# Designing a minibinder for a DUF2867 domain-containing protein

The target is a DUF2867 domain-containing protein from Actinosynnema sp. ALI-1.44.

Target sequence: MGLLDVVDYQDSYVVIGSPGLRAGRSADALAALAFGSVPRLRGVVAALQRCVLRLRLDASSSAPLSGWKRLRDEPDEAVYGVDGTLLVLRLVVSATAAKIQVSTLVRFDKPAGRLLWAVAGPVHRVVARVVLHRGIDAARRENTRPA

Starting binder sequence: LSEEELERLIREAIRTHDPRFIDALIERVDSPRIRRFLEALKRELEEEGDFLIEIEQLGPNRYRYTIRSPGGTYEVEFEYRRRR

Predicted structure:
């Protein structure tokens, strides 16, 4: 539910760590922690998503990604989505006791979307690394905070 | 050792968090680039701490695995045929 019928581009980031990193959080809570750790970057990225990629952001959404819809919210899996005329994006966060995986899936609906992603894709990968490193640091700080 | 089988075994080592899968692979691999990647992966799996493995789909049957560490960036690419 909520995934793409055609996936033209995909990447994944696998966070390998001690079982305690997750600390009982749902996949949605992990996403919220990661994106919550970079509020200004999140805002800049949303603006670029709206203006450059022409994605239809939903200002009323409560998802961890500004303007994306929460398509699935299960304990071990959260799926977020946003559509545009040029391309369609999905972000999948899946989690087990020892592994957290974040996947980005893209469908190109127009040739211009593929061209834009040729430039935006590398930028996306840098952003993903920053968000995930900040999220790991935030999770460690929260996990070691006195109750 | 085919690229498909090698990629499958790397996925299994990541899934199980078991560096022993990697020891067996290192003995069977002739490519210095792939060996360096496997040694980096083994090191990260053995160390206490969290790390990221990047997996990028470059085409229908092509994937790139990347480990970024203070000691360097290690990449391998795989291409294999789909099963019927």
């Amino acid at each position: 539910m909520g995934l793409l019928d055609v996936v033209d581009y995909q990447d994944s980031y696998v966070v390998i760590g001690s079982p305690g990193l997750r600390a009982g959080r749902s996949a949605d809570a992990l996403a919220a922690l990661a994106f919550g750790s970079v509020p200004r970057l999140r805002g800049v990225v949303a603006a670029l998503q709206r203006c450059v990629l022409r994605l239809r952001l939903d200002a009323s959404s409560s998802a961890p990604l500004s303007g994306w819809k929460r398509l699935r919210d299960e304990p071990d899996e959260a799926v977020y989505g946003v559509d545009g005329t040029l391309l369609v994006l999905r972000l999948v966060v899946s989690a087990t006791a020892a592994k957290i995986q974040v996947s980005t899936l893209v469908r190109f609906d127009k040739p211009a979307g593929r061209l834009l992603w040729a430039v935006a894709g590398p930028v996306h990968r840098v952003v993903a690394r920053v968000v995930l490193h900040r999220g790991i640091d935030a999770a460690r700080r929260e996990n070691t905070r006195p109750a | 050792l085919s690229e498909e089988e090698l990629e499958r075994l790397i996925r299994e080592a990541i899934r199980t968090h078991d560096p022993r899968f990697i020891d067996a692979l290192i003995e069977r691999v002739d490519s210095p680039r792939i060996r360096r990647f496997l040694e980096a992966l083994k090191r990260e799996l053995e160390e206490e701490g969290d790390f990221l493995i990047e997996i990028e789909q470059l085409g229908p049957n092509r994937y790139r695995y990347t480990i970024r560490s203070p000691g360097g960036t290690y990449e391998v690419e795989f291409e294999y045929r789909r099963r019927r």

All structures and binding changes here are computed from predicted interfaces, not measured.

## Variant 1: E54K and I55L

Problem: How do E54K and I55L, in the binder's first strand, compare with the starting design, the initial reference?

Solution: They are expected to reduce affinity sharply. Binder E54 packs against target Y13 and forms a salt bridge with target R129, while binder I55 pairs its backbone with target S12. The variant cannot be placed reliably. Lysine may be repelled by the arginine, though either substitution could contribute.

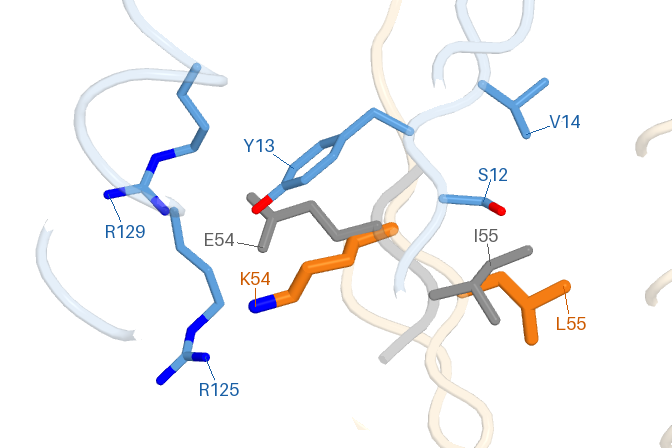
E54K and I55L near target S12, Y13 and R129, with old side chains gray, new ones orange and target residues blue. In every panel, a dashed line is a polar contact in that particular model; the description keeps to bonds found in a majority of the models.

## Variant 2: R15E and R68Y

Problem: What follows from R15E in the binder's first helix and R68Y in its second strand?

Solution: The variant scores far above the reference and replaces it. Binder R15 had no stable contact, whereas E15 forms a salt bridge with target K99. Binder R68 put positive charge beside target R129; Y68 keeps the packing and hydrogen-bonds to it. Binder E54 also gains a hydrogen bond to target Y13 and now bridges to target R125. Both substitutions plausibly suit a positively charged surface.

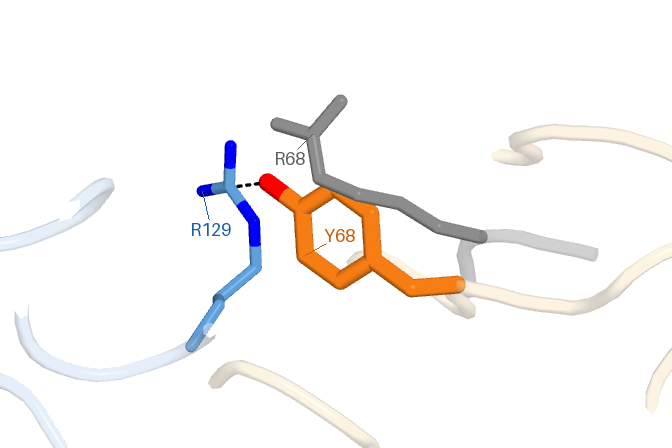
R68Y beside target R129.

## Variant 3: I14V and E54V

Problem: What do the binder substitutions I14V and E54V do?

Solution: They are predicted to destabilize the complex greatly. In the binder's first helix, the shorter V14 loses the contact with target I16. Binder V54 still packs against target Y13, but cannot hydrogen-bond to it or form a salt bridge with target R125. Packing alone may be insufficient here.

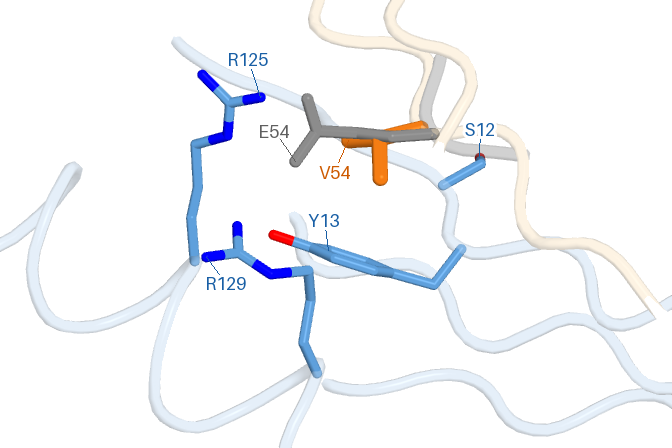
E54V near target Y13, R125 and R129.

## Variant 4: L45P and F51D

Problem: How does the binder respond to L45P in its third helix and F51D in its first strand?

Solution: This variant is expected to be a much weaker binder. Binder L45 grazes target I16, and binder F51 both packs against I16 and pairs with its backbone. No dependable binding arrangement emerges for the variant. Proline may disrupt the helix, and aspartate is a poor partner for isoleucine.

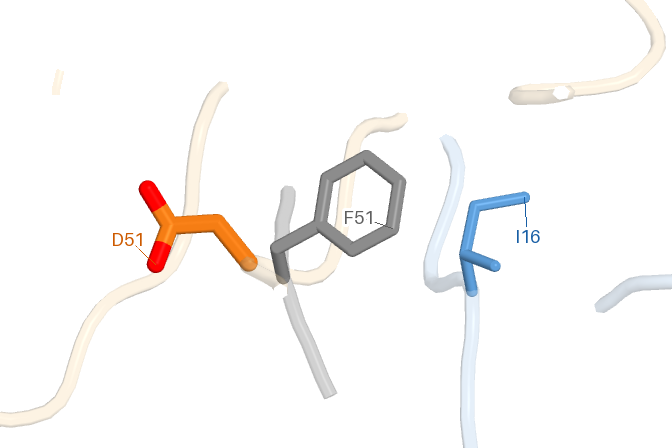
F51D near target I16, with the variant laid onto the earlier design's pose.

## Variant 5: E56N and Q57L

Problem: What happens with E56N and Q57L, further along the binder's first strand?

Solution: The pair scores far below the reference. Binder E56 packs against target Y9, D11 and R125, forming a salt bridge with R125; the shorter, neutral N56 only brushes them. Binder L57 keeps the backbone hydrogen bond to target Q10 and adds packing, so position 56 seems the likelier cause.

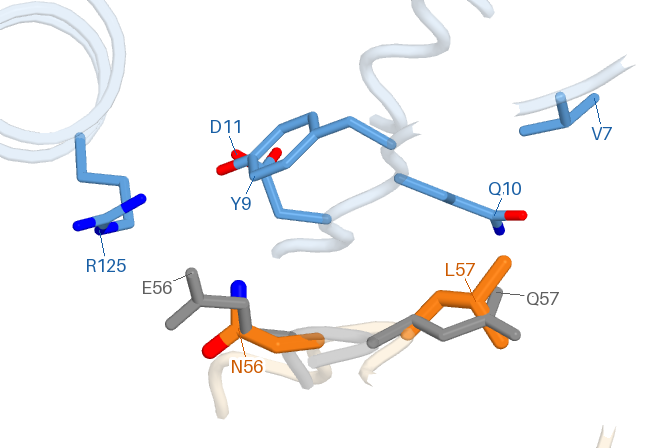
E56N and Q57L near target Y9, Q10, D11 and R125.

## Variant 6: I14V and Q57Y

Problem: What is the effect of combining I14V and Q57Y in the binder?

Solution: The combination is expected to reduce affinity. Binder V14 retains contact with target I16 this time. Binder Y57 keeps its backbone bond to target Q10 and packs against Q10 and D11, but binder E56 loses contact with target Y9 and D11. The ring may crowd its neighbor.

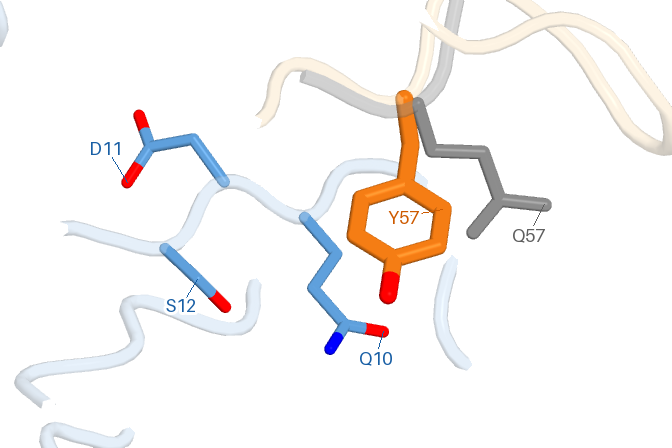
Q57Y near target Q10, D11 and S12.

## Variant 7: F51W and L52Y

Problem: How do F51W and L52Y affect the binder's first strand?

Solution: They are predicted to destabilize the complex. Binder W51 touches target G17, losing the packing and backbone bond with I16. Binder Y52 trades target R129 and L132 for I136 and R140. The strand slips by two residues, so binder I53 pairs with target I16 and binder I55 with target V14. The larger rings may not fit the original alignment.

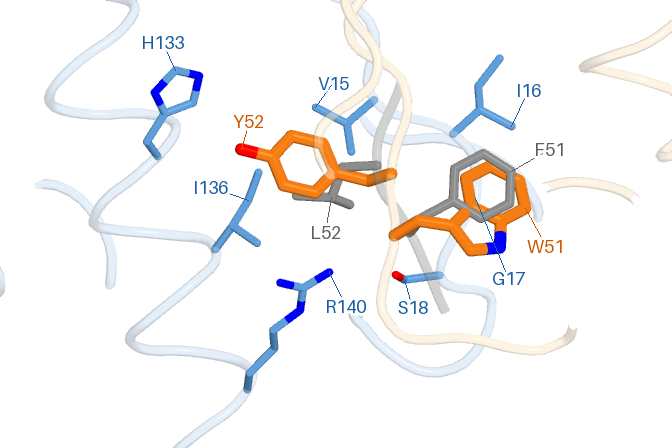
F51W and L52Y near target I16, G17, I136 and R140, with the old binder laid onto the new pose.

## Variant 8: L52M and E56K

Problem: Where do the binder substitutions L52M and E56K leave the design?

Solution: It is expected to be a weaker binder. Binder M52 keeps target V15 and L132 and reaches Y13, but loses R129 and H133. Binder K56 replaces the salt bridge to target R125 with two neighboring positive charges, a likely penalty.

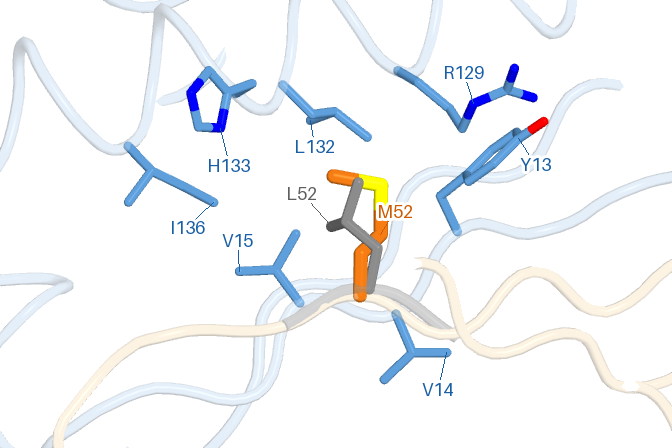
L52M among target Y13, V15, R129, L132 and H133.

## Variant 9: E15W and L52I

Problem: How does a binder carrying E15W and L52I fare?

Solution: It scores below the reference. Binder W15 packs against target K99 but cannot form the salt bridge. Binder I52 exchanges target V15 and R129 for Y13 and I136. Either the lost charge pairing or the altered shape could be responsible.

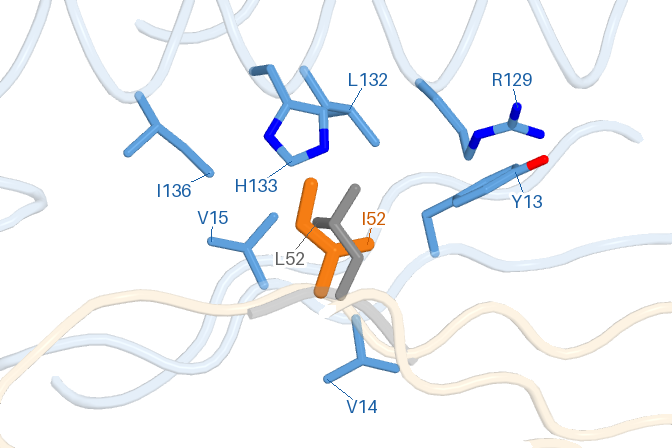
L52I among target Y13, V15, L132, H133 and I136.

## Variant 10: I14V and E54K

Problem: What results when the binder takes I14V together with E54K?

Solution: The pair is predicted to destabilize the complex severely. In the reference, binder I14 touches target I16, and binder E54 engages target Y13 and R125. The variant's placement is uncertain, as in variant 1. Their shared lysine suggests that positive charge is unwelcome near target R125 and R129.

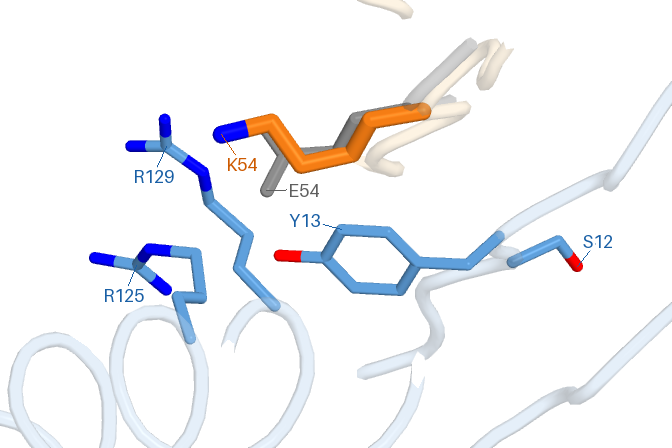
E54K near target Y13, R125 and R129.

## Variant 11: G49N and D50T

Problem: What do G49N and D50T do in the loop before the binder's first strand?

Solution: They are expected to enhance affinity, and this variant becomes the reference. Binder N49 lightly touches target G17 as well as I16. Binder T50 keeps contact with target I136 and hydrogen-bonds to R140, giving up aspartate's salt bridge to R140 and its bond to the target S18 backbone. Binder I53 gains packing against target I16. That hydrophobic contact may help, but the contacts do not fully explain the gain.

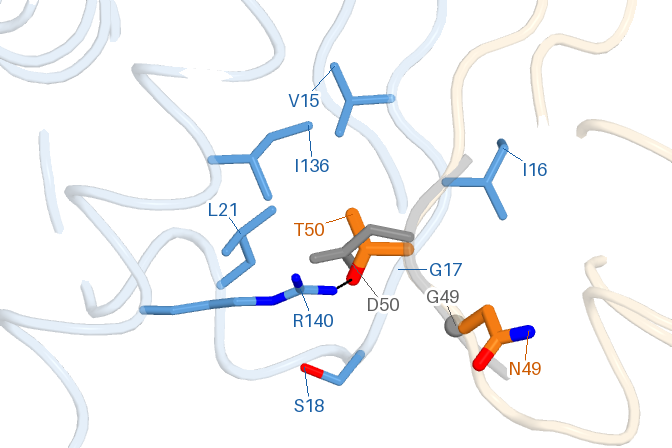
G49N and D50T near target I16, G17, I136 and R140.

## Variant 12: I14H and I55M

Problem: How do I14H and I55M in the binder change the prediction?

Solution: The variant scores below the reference. Binder H14 packs against target I16, which I14 only grazed. Binder M55 keeps the backbone bond to target S12 and reaches Q10 and D11, while binder E56 loses contact with D11. The added contacts leave the decline unexplained, although methionine generally favors strands less than isoleucine does.

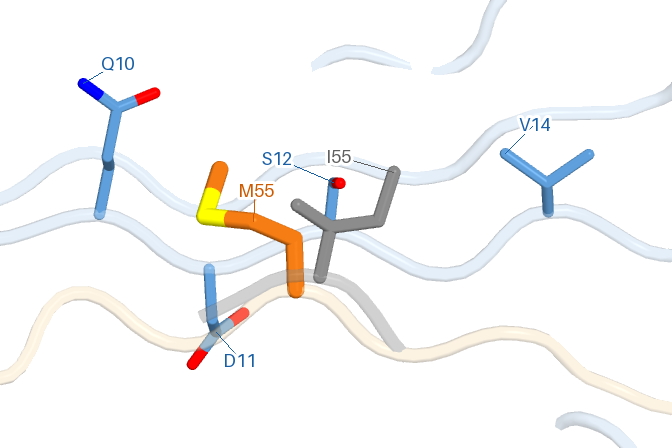
I55M near target Q10, D11 and S12.

## Variant 13: H17L and L41F

Problem: What comes of H17L in a binder loop and L41F in the third helix?

Solution: Together they are predicted to stabilize the complex, giving a new reference. Binder L17 gives up histidine's hydrogen bond to the target A98 backbone, but keeps packing against I16 and A98 and adds K99. Binder F41 just reaches target I16, whereas L41 had no lasting contact. Binder I14 gains target V14, while binder L52 loses target L132. Fuller hydrophobic coverage around target I16 may explain the benefit.

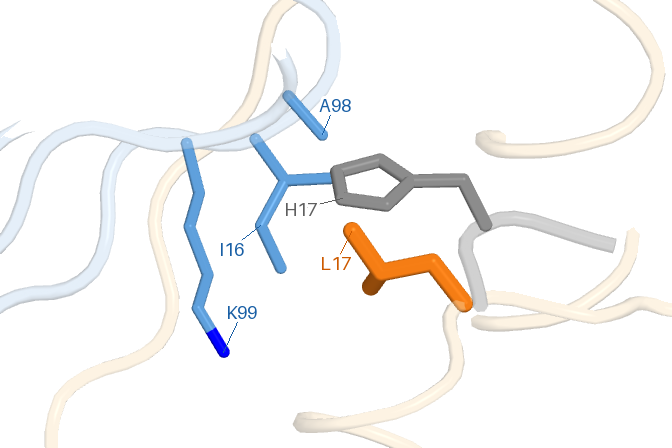
H17L near target I16, A98 and K99.

## Variant 14: R33K and F51Q

Problem: What is predicted for R33K, in the binder's third helix, with F51Q?

Solution: This variant is expected to be a weaker binder. Neither side chain at binder position 33 contacts the target consistently. Binder Q51 keeps the backbone bond to target I16 but loses the ring's packing, and binder L52 loses target V15. New hydrogen bonds elsewhere apparently do not compensate.

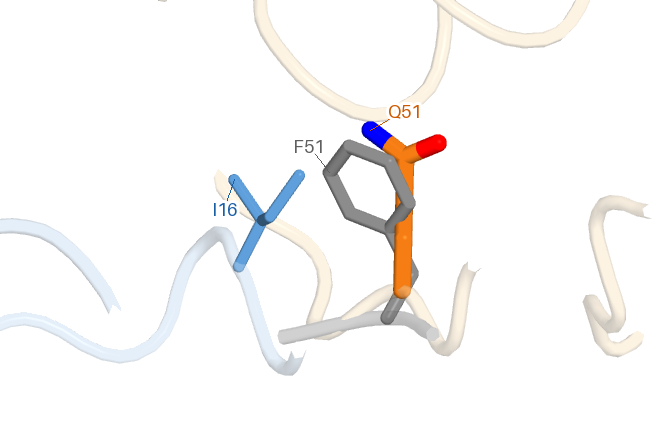
F51Q beside target I16.

## Variant 15: L52K and E54Q

Problem: What do L52K and E54Q mean for the binder's first strand?

Solution: They are expected to reduce affinity. Binder K52 keeps target V15 but loses H133. Binder Q54 preserves both packing and hydrogen bonding with target Y13, while binder Y68 loses its packing against target R129. Both substitutions make the strand more positive, which probably suits the nearby target arginines poorly.

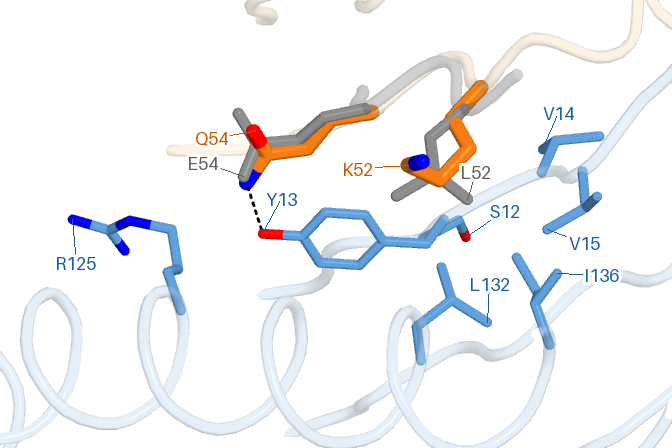
L52K and E54Q near target Y13, V15 and R125.

## Variant 16: F51Q and G71S

Problem: How does F51Q behave alongside the binder loop substitution G71S?

Solution: The pair scores below the reference. Binder position 71 makes no regular target contact before or after. Binder Q51 again keeps only the backbone bond to target I16. Binder F41 now packs against I16, but binder L17 no longer does, suggesting that the hydrophobic cluster rearranges without recovering.

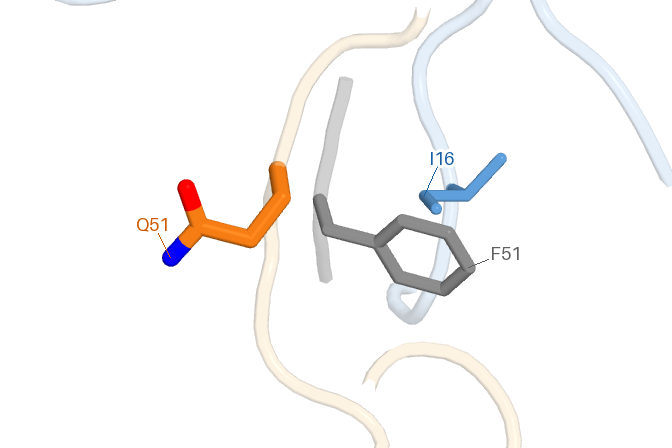
F51Q next to target I16.

## Variant 17: F51Q and Y63F

Problem: What happens when F51Q accompanies Y63F in the binder's second strand?

Solution: The substitutions are predicted to destabilize the complex. Binder position 63 has no persistent target contact with either ring, and binder Q51 once more loses packing against target I16. The same decline with different partners, each outside the interface, points to the missing phenylalanine.

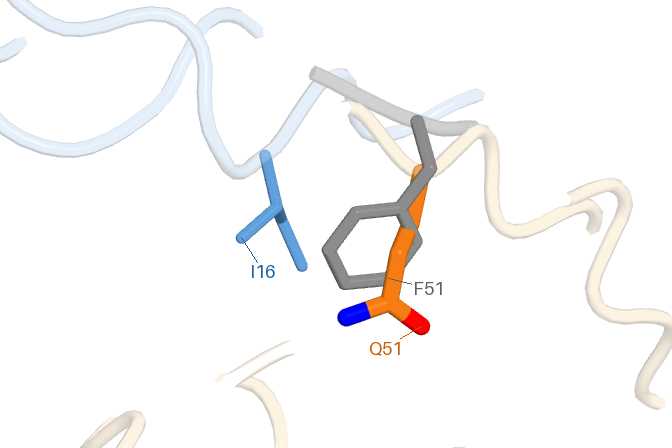
F51Q near target I16.

## Variant 18: I55V and E56D

Problem: How do I55V and E56D, which shorten adjacent binder side chains, perform?

Solution: They are expected to reduce affinity. Binder V55 keeps the backbone bond to target S12 but loses its packing there. Binder D56 loses the salt bridge to target R125 and sits near the negative target D11. Side-chain reach seems to matter as well as charge.

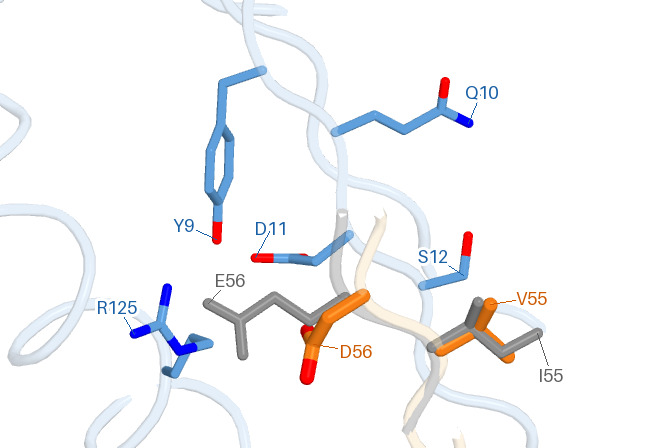
I55V and E56D near target D11, S12 and R125.

## What this target wants from a binder

The best design is variant 13, carrying R15E, H17L, L41F, G49N, D50T and R68Y. It scores far above the start, and its interface is predicted with confidence.

Final binder sequence: LSEEELERLIREAIETLDPRFIDALIERVDSPRIRRFLEAFKRELEEENTFLIEIEQLGPNRYRYTIYSPGGTYEVEFEYRRRR

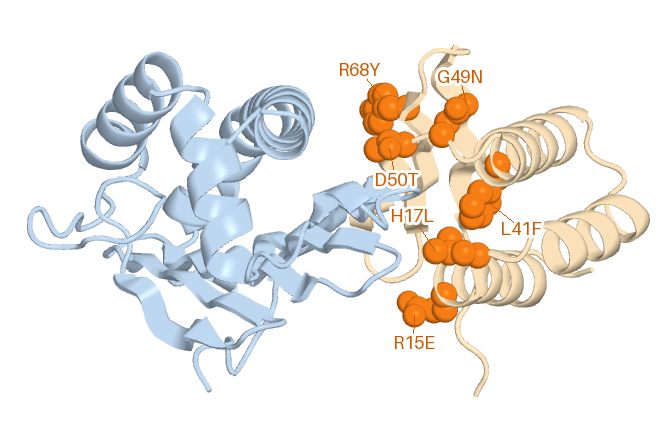
The final complex, with the target pale blue, the binder pale orange and side chains that differ from the start as orange spheres.

The predictions favor a binder strand paired with the target's own: binder F51, I53, I55 and Q57 make backbone hydrogen bonds with target I16, V14, S12 and Q10, respectively. They also favor hydrophobic cover, with binder F51, I53 and L17 on target I16, binder I14 on target V14, and binder L52 on target V15 and H133.

Around this core, the preferred binder side chains are glutamate at 15 and 56 for target K99 and R125, glutamate at 54 for target Y13, tyrosine at 68 for target R129, and threonine at 50 for target I136 and R140.

Because substitutions came in pairs, individual preferences remain inferences. The predictions argue against positive charge at binder positions 52, 54, 56 and 68, a polar residue at 51, shorter side chains at 56, proline in the third helix, and enlarging 51 and 52 together, which shifts the modelled strand pairing.